Designing a minibinder against Helicobacter hepaticus ribosomal protein uL18

The surface this binder covers is an exposed face of β-sheet, along with neighboring loops and a helix rich in lysine and arginine. It belongs to uL18, a large ribosomal subunit protein from Helicobacter hepaticus, and the 80-residue binder reaches it mainly through its first two helices. All structures and effects on binding described here are computed, and none has been tested by experiment.

Target sequence: MTDKVLKRKQLLKVKRKLRTRGKIFGRADKPRVSVFKSNKYFYAQAINDELGVTLASVDGKKLGLGNNKENAKQIANEFATSLKKAKITEVVFDRNGYLYHGVVAAFADTLRENGIKL

Starting binder: DLLREDRKFLLRTLINFLSTFGESVDEDDALDFIENLGRRYASEEAREFAKEQVREFYRRKRERGKEAAIEALVERFESL

Computed backbone of the complex, before any changes:
Amino acid sequence: MTDKVLKRKQLLKVKRKLRTRGKIFGRADKPRVSVFKSNKYFYAQAINDELGVTLASVDGKKLGLGNNKENAKQIANEFATSLKKAKITEVVFDRNGYLYHGVVAAFADTLRENGIKL
Amino acid sequence: DLLREDRKFLLRTLINFLSTFGESVDEDDALDFIENLGRRYASEEAREFAKEQVREFYRRKRERGKEAAIEALVERFESL
Repeated sequence: MTDKVLKRKQLLKVKRKLRTRGKIFGRADKPRVSVFKSNKYFYAQAINDELGVTLASVDGKKLGLGNNKENAKQIANEFATSLKKAKITEVVFDRNGYLYHGVVAAFADTLRENGIKL
Repeated sequence: DLLREDRKFLLRTLINFLSTFGESVDEDDALDFIENLGRRYASEEAREFAKEQVREFYRRKRERGKEAAIEALVERFESL
């Protein structure tokens, strides 16, 4: 493999990663929703990546709601209320490496039921 | 530079996470957050960098409080 071919392959890898990051970037009108599922609790925040600020959040531990599907629906209802108060109706959903099923899917599906586009 | 951009992505997200939830989550939870965050998008090297920032944050939080610990992370981010 020539040096030019190797450099092209490395460049294509970089371009693919940049495209992926471009899709996972939040703005004020379409923030990035980042979730975290600990062993006991579920957390979410909406981030404006341009300014590095959190526009809305929900803390499952403070709500007293453990990390399960039924509680994820309640947590999502609270988060949707916070999003609506911040006038956010559309988000970029960042799974953070979690599979789209179980608690994460219940959370995301409930956001959609509340009128949040993701 | 992809490594630099990975580090900025993780550290920015970490700052938001710890500013928002740092009183609710412990060090083990924050380390787990980084491991899961961007697993598909960020290199292992960038994740190890961010984990070290988590450890430093909790050490500094114990010594000087959350606000000082966040300020140090922000300074680290700005130096990237």

Each trial makes one swap in the binder and is compared with the current lead, meaning the best design so far, initially the starting binder.

Trial 1 puts tyrosine in place of Phe9, a helix 1 residue that rests against the target's Arg32. The swap is predicted to be neutral and is not kept. The new ring lies against the target's Leu18 and Lys23, apparently trading one set of contacts for another of similar worth.

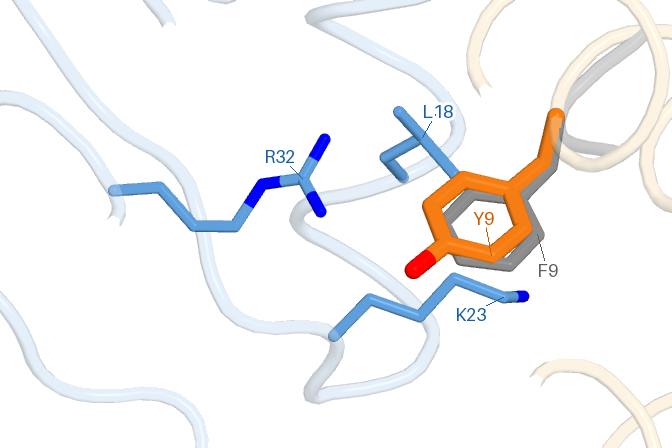
Tyrosine (orange) in place of Phe9 (gray), with target Leu18, Lys23 and Arg32 (blue) and the old binder overlaid on the new pose. Only one of the repeated predictions is pictured each time, with dashes for its possible hydrogen bonds; the text follows the consensus of the predictions, so the two can differ.

Trial 2 tries aspartate in place of Glu5, which only grazes the target's Arg21 from helix 1. Predicted binding is essentially unchanged, so glutamate stays. Asp5 forms a salt bridge with target Lys17, and binder Asp6 gains one with target Lys23. Such exposed charge pairs may add little because water competes for them.

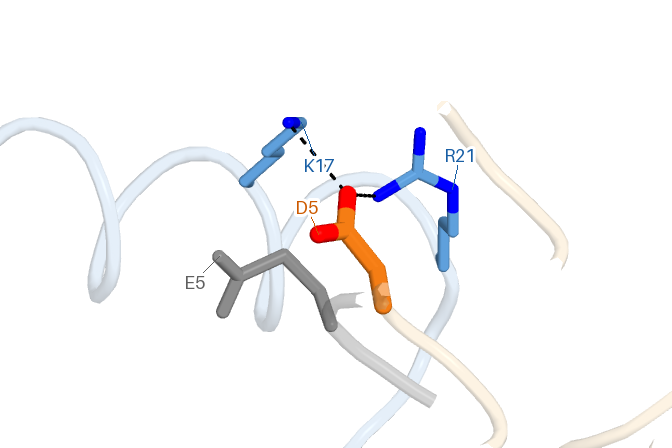
Aspartate in place of Glu5, with target Lys17 and Arg21.

In trial 3, methionine goes in place of Tyr41 on helix 2. The tyrosine touches target Thr20 and Ile24, and its backbone hydrogen-bonds to target Arg21. This is predicted to be tolerated, without displacing the current lead. Met41 keeps the backbone bond and adds another to target Lys23, which it also leans on, so the ring seems dispensable.

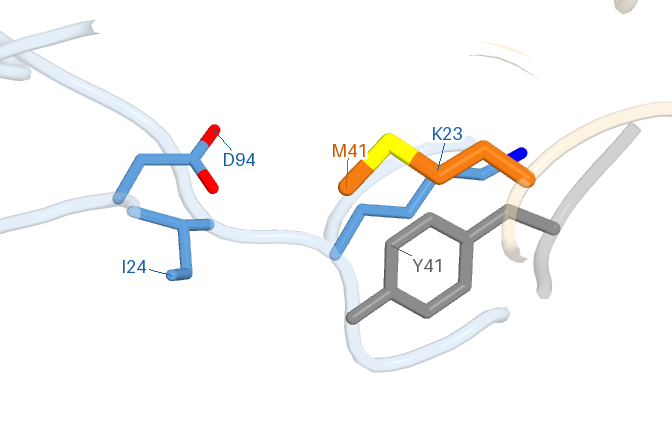
Methionine in place of Tyr41, with target Lys23, Ile24 and Asp94 and the old binder overlaid on the new pose.

Trial 4 has threonine in place of Asp6, the helix 1 partner in a salt bridge with target Arg21. There is no real predicted gain or loss, and aspartate remains. Thr6 merely brushes target Leu18, which suggests that the missing salt bridge contributes little.

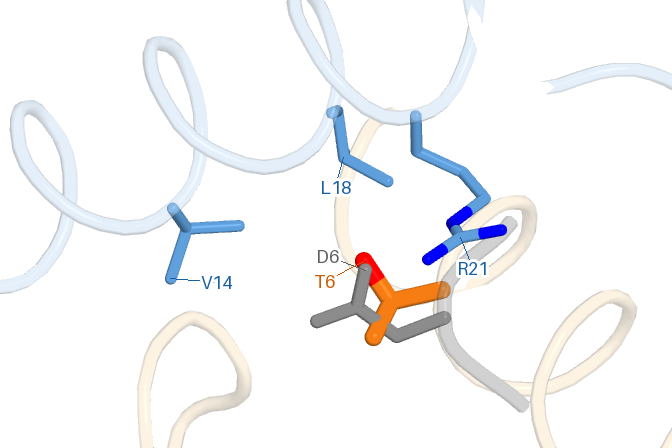
Threonine in place of Asp6, with target Val14, Leu18 and Arg21.

Trial 5 puts leucine in place of Phe21, whose ring reaches from helix 1 to the target's sheet at Tyr43, Ala44, Gln45, Ser57, Val58 and Asp59. The swap is predicted to impair binding severely and is dropped. The variant cannot be placed reliably on the target, so its contacts are unknown. Leucine is hydrophobic too, but probably cannot cover this patch as a broad, flat ring does.

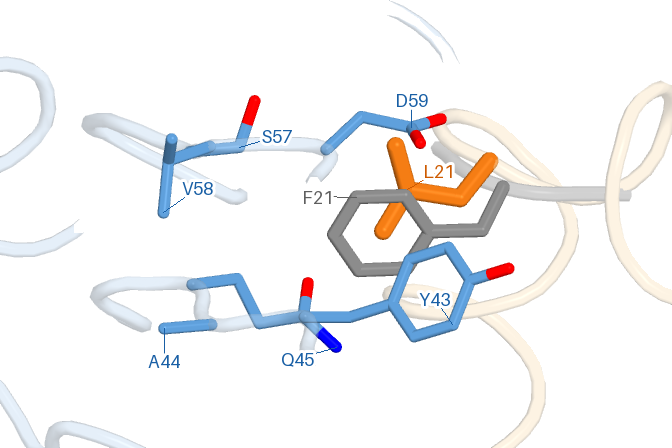
Leucine in place of Phe21, overlaid on the earlier design's pose, with target Tyr43, Ala44, Gln45, Ser57, Val58 and Asp59.

Trial 6 introduces tryptophan in place of Ser24, at the end of helix 1. The serine hydrogen-bonds to target Asp59 and, through its backbone, to target Lys61. A large predicted loss follows, and serine stays. No dependable binding arrangement emerges, plausibly because the bulky indole cannot fit where a small hydroxyl meets the target.

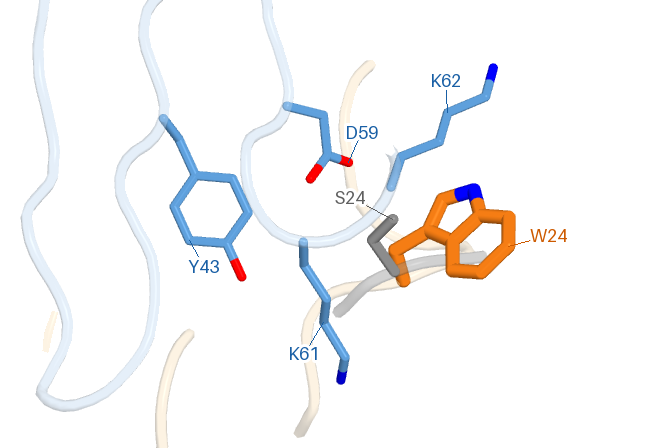
Tryptophan in place of Ser24, with target Tyr43, Asp59, Lys61 and Lys62.

Trial 7 tries tyrosine in place of Phe33, a helix 2 residue lying against target Phe36. This is predicted to improve binding, and the variant becomes the current lead. Tyr33 preserves the aromatic contact. Elsewhere, the backbone of binder Arg39 bonds to target Lys17 and binder Tyr41 reaches target Asp94, while binder Asn16 and Asp32 lose touch with target Ile47 and Phe36, respectively. The hydroxyl may suit the polar surroundings, but it shows no hydrogen bond that would explain the gain.

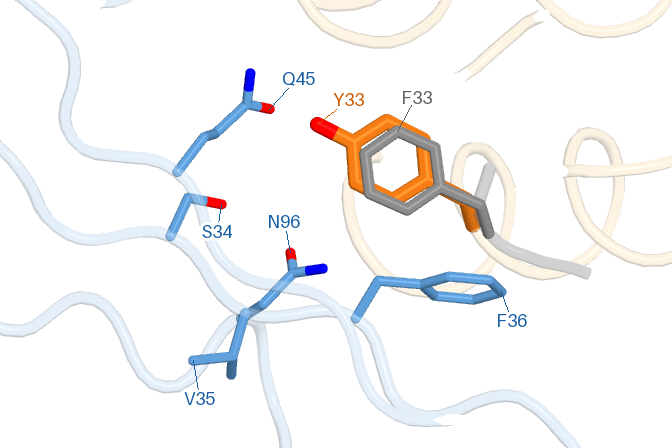
Tyrosine in place of Phe33, with target Ser34, Val35, Phe36, Gln45 and Asn96.

Trial 8, now with Tyr33 present, puts glycine in place of Ser24, the partner of target Asp59 and Lys61. The swap is predicted to be highly damaging and is discarded. The backbone bond to Lys61 survives, but the Asp59 bond disappears, the binder shifts, and its Phe21 parts from target Ala44. Losing the hydroxyl probably matters, and glycine's flexibility may also loosen the helix end.

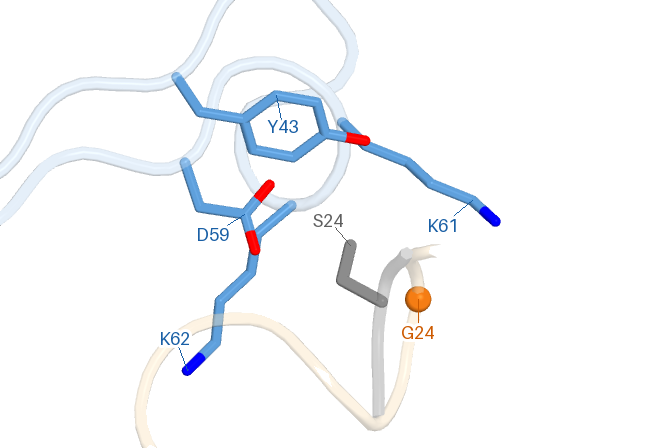
Glycine in place of Ser24, with target Tyr43, Asp59, Lys61 and Lys62.

In trial 9, serine stands in place of Leu37, which contacts target Asn96 from helix 2. The effect is predicted to be neutral, leaving leucine in the current lead. The binder repositions, and Ser37 hydrogen-bonds to Asn96 through both backbone and side chain. Polar bonding seems to serve about as well as nonpolar contact beside this loop.

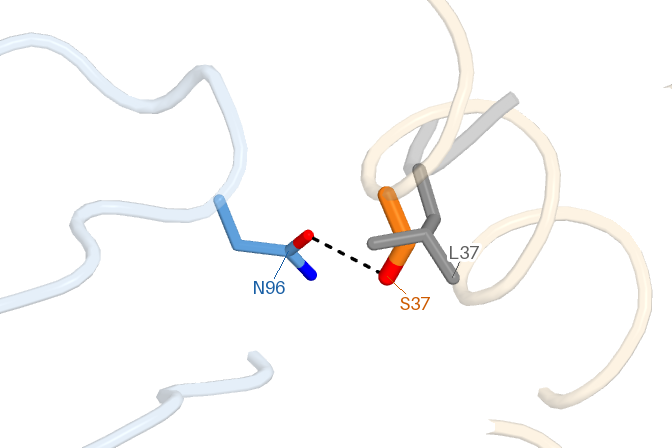
Serine in place of Leu37, with target Asn96.

Trial 10 puts arginine in place of Glu44, a helix 3 residue with no persistent target contact. The charge reversal is predicted to be tolerated but is not adopted. Arginine finds no lasting partner either, as might be expected away from the interface.

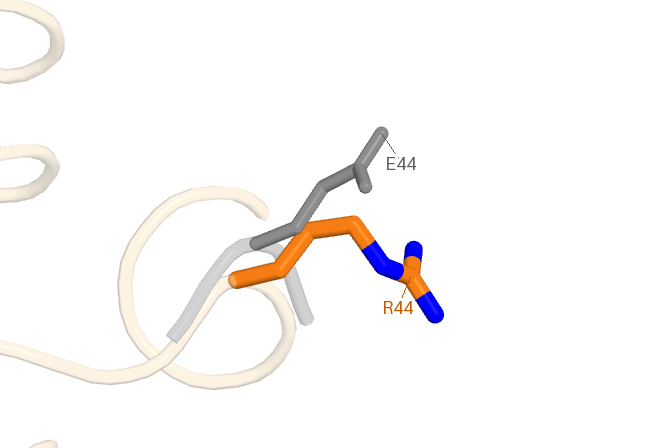
Arginine in place of Glu44, with no target residue near enough to show.

Trial 11 tests histidine in place of Phe21, the ring seated across target residues 43 to 45 and 57 to 59. It is predicted to be strongly deleterious, so phenylalanine remains. His21 retains only target Tyr43, and binder Arg39 and Tyr41 also lose contacts. A smaller, more polar ring apparently cannot fill the site.

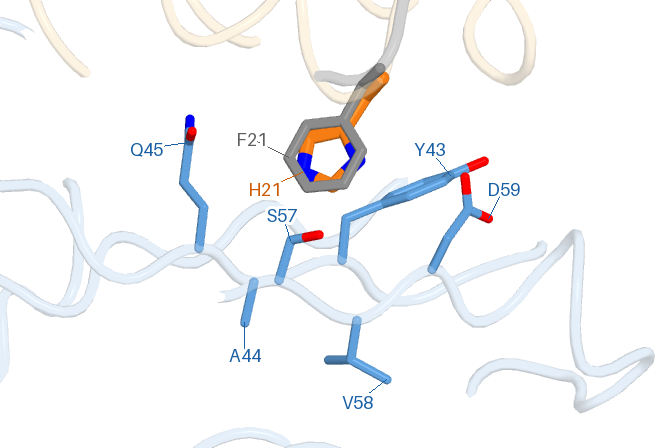
Histidine in place of Phe21, with target Tyr43, Ala44, Gln45, Ser57, Val58 and Asp59.

Trial 12 has histidine in place of Asp29, which sits against target Phe36 early in helix 2. The result is a predicted loss, and the swap is set aside. His29 touches target Ser38 as well as Phe36, but the binder moves, gaining contacts with target Lys23 and Asp49 while its Phe9, Arg39 and Tyr41 each lose one. The larger side chain may force a poorer overall fit, though no single contact explains it.

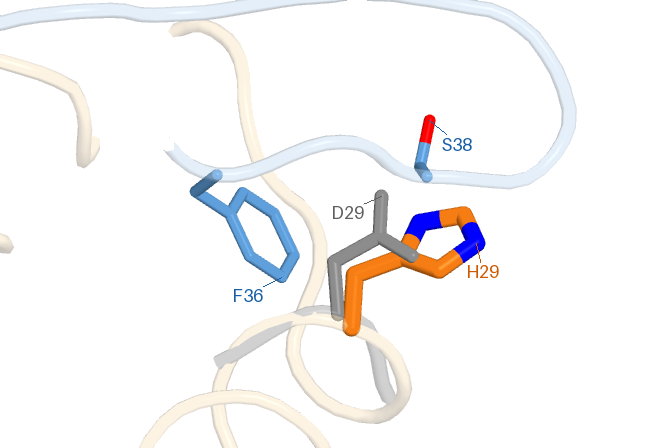
Histidine in place of Asp29, with target Phe36 and Ser38.

Trial 13 tries histidine in place of Ser24, which bonds to target Asp59 and Lys61. This is predicted to impair binding and is not kept. His24 maintains both bonds and adds contact with target Lys62, yet binder Phe21 loses target Ala44, and binder Phe9 and Arg39 lose contacts too. Taken with tryptophan and glycine, this suggests that the position needs both a hydrogen-bonding group and small size.

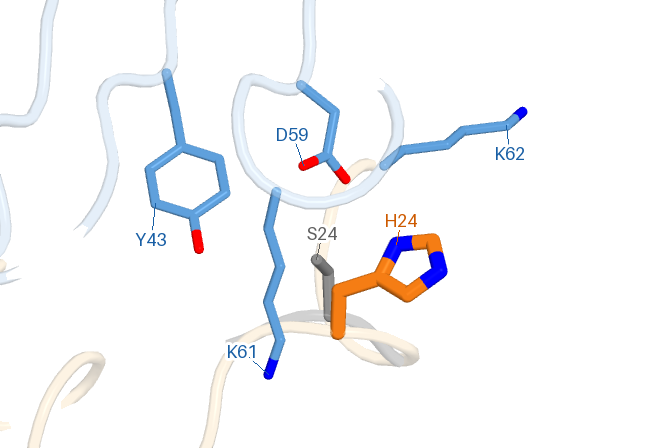
Histidine in place of Ser24, with target Tyr43, Asp59, Lys61 and Lys62.

Trial 14 puts tryptophan in place of Phe9, which in the current lead rests on target Arg21. The swap is predicted to be advantageous and is carried forward alongside Tyr33. Trp9 settles against target Leu18 as the binder shifts. Binder Arg12 gains a hydrogen bond to the backbone of target Asp49, while binder Arg39 and Tyr41 give up some contacts. Since tyrosine also reaches Leu18 without benefit, albeit in the starting binder, the gain may come from the broader indole or the accompanying shift.

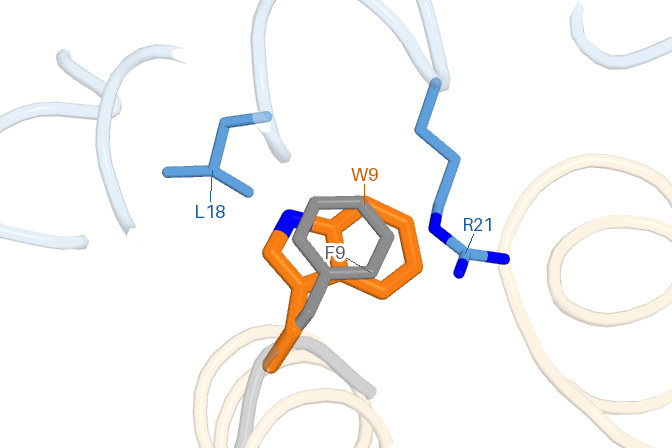
Tryptophan in place of Phe9, with target Leu18 and Arg21.

In trial 15, arginine goes in place of Asn36, a helix 2 residue now only skimming target Asn96 and Tyr98. It is predicted to be neutral, and the current lead stands. Arg36 lies against Tyr98 and hydrogen-bonds to it, and binder Arg40 reaches Asn96. However, binder Asp6 and Tyr41 lose their polar links to target Arg21, so the changes may cancel.

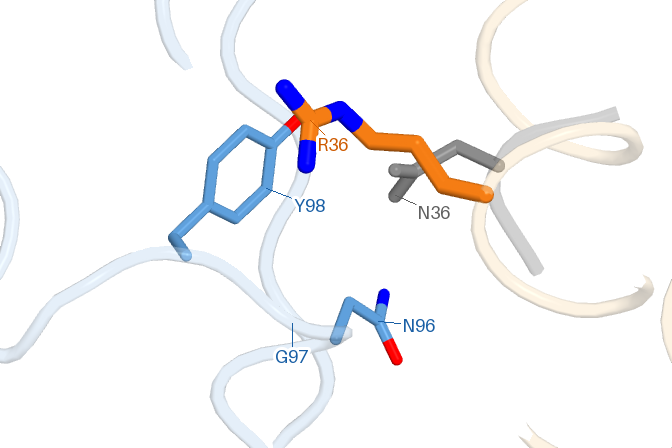
Arginine in place of Asn36, with target Asn96, Gly97 and Tyr98.

Trial 16 introduces glutamine in place of Thr20, which hydrogen-bonds from helix 1 to target Gln45 and Thr54. The swap is predicted to be deleterious, and threonine stays. Gln20 still touches Thr54 but bonds to target Ser57 instead, and binder Asn16 loses its own bond to Thr54. The longer side chain likely overshoots a compact polar network.

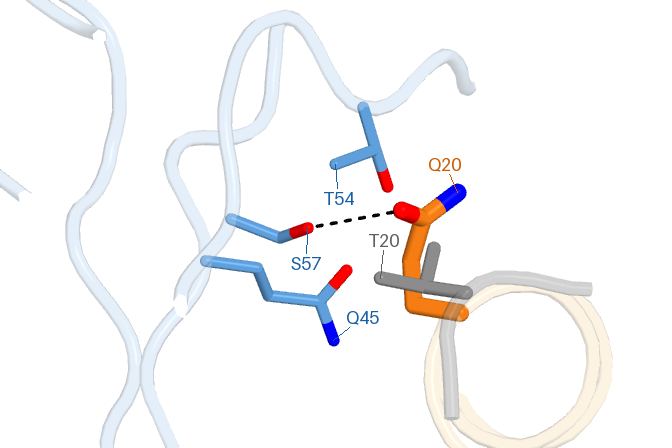
Glutamine in place of Thr20, with target Gln45, Thr54 and Ser57.

Trial 17 tests valine in place of the binder's Leu18, a helix 1 residue without sustained target contact. It is predicted to be damaging and is dropped. Valine also stays clear of the target, and binder Leu37 even gains contact with target Asn96, so the interface offers no explanation. Valine's lower helix propensity or poorer packing inside the binder could be responsible.

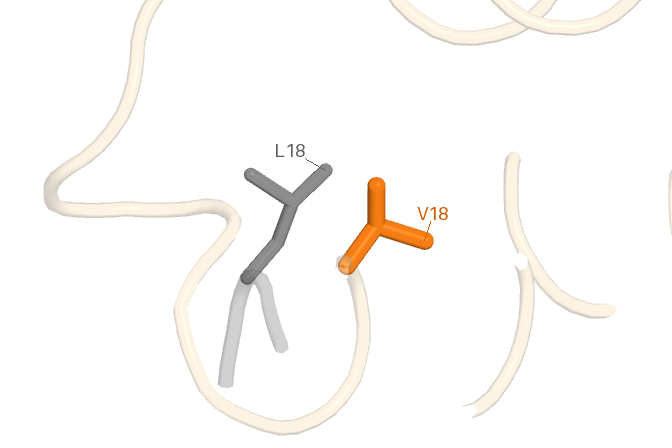
Valine in place of binder Leu18, with no target residue near enough to show.

Trial 18 puts tyrosine in place of Phe21, which spans the target strands carrying Tyr43 and Asp59. The predicted loss is large, and phenylalanine is retained. Tyr21 still touches those two residues and hydrogen-bonds to the backbone of target Ala44 and Val58, but the rest of the packing is gone. The hydroxyl probably keeps the ring from seating fully, at a cost the new bonds cannot repay.

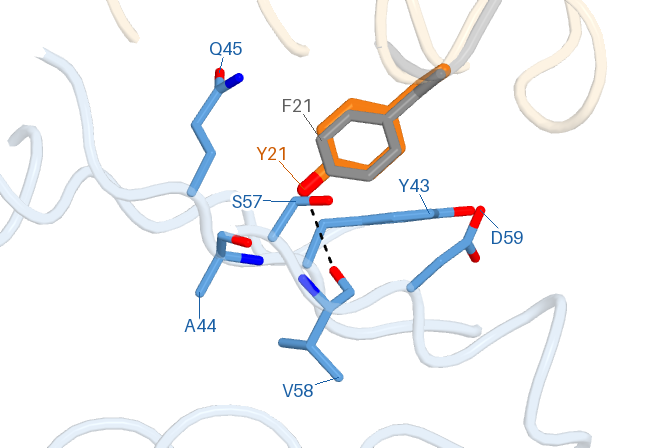
Tyrosine in place of Phe21, with target Tyr43, Ala44, Gln45, Ser57, Val58 and Asp59 and the old binder overlaid on the new pose.

Trial 19 tries methionine in place of Leu37, which makes only glancing contact with target Asn96 in the current lead. The swap is predicted to be tolerated, with no advantage, and is not taken up. Met37 rests more fully on Asn96, but as with serine, changing this contact seems to matter little.

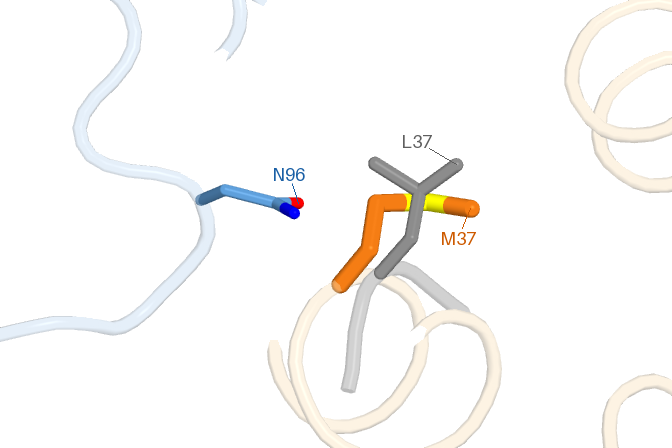
Methionine in place of Leu37, with target Asn96.

The best design overall carries tryptophan in place of Phe9 and tyrosine in place of Phe33. It shows a large predicted gain over the starting binder, and its interface is modeled with confidence.

Final binder: DLLREDRKWLLRTLINFLSTFGESVDEDDALDYIENLGRRYASEEAREFAKEQVREFYRRKRERGKEAAIEALVERFESL

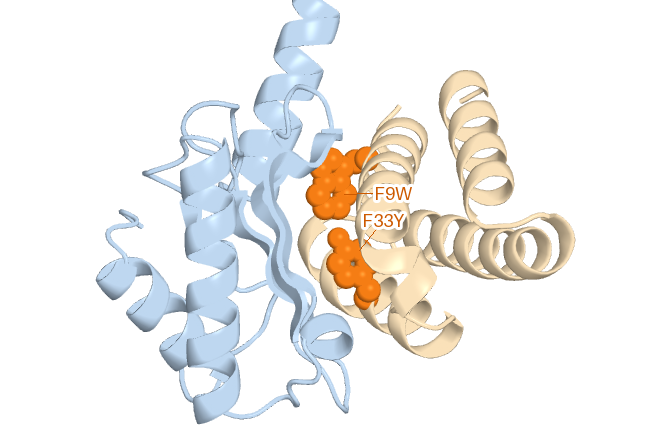
The whole final complex, with the target pale blue, the binder pale orange, and binder Trp9 and Tyr33 as orange spheres.

The predictions favor, above all, a close fit between the end of helix 1 and the target's sheet. Binder position 21 wants phenylalanine, since aliphatic, smaller polar and hydroxylated replacements all bring large predicted losses. Beside it, short hydroxyl side chains are preferred: Ser24 for target Asp59, and Thr20, together with binder Asn16, for target Gln45 and Thr54. Around this center, the predictions favor tyrosine at binder position 33 against target Phe36, which binder Phe17 and Asp29 also touch, and tryptophan at position 9 against target Leu18.

Binder positions 5, 6, 36, 37, 41 and 44 accept the swaps tried, but extra salt bridges or hydrogen bonds there bring no predicted benefit. The swaps to avoid in the binder are those that replace Phe21, enlarge or remove the Ser24 side chain, lengthen Thr20, or put histidine at 29 or valine at 18. On this surface, a new contact appears worthwhile only if it leaves the fit against the sheet intact.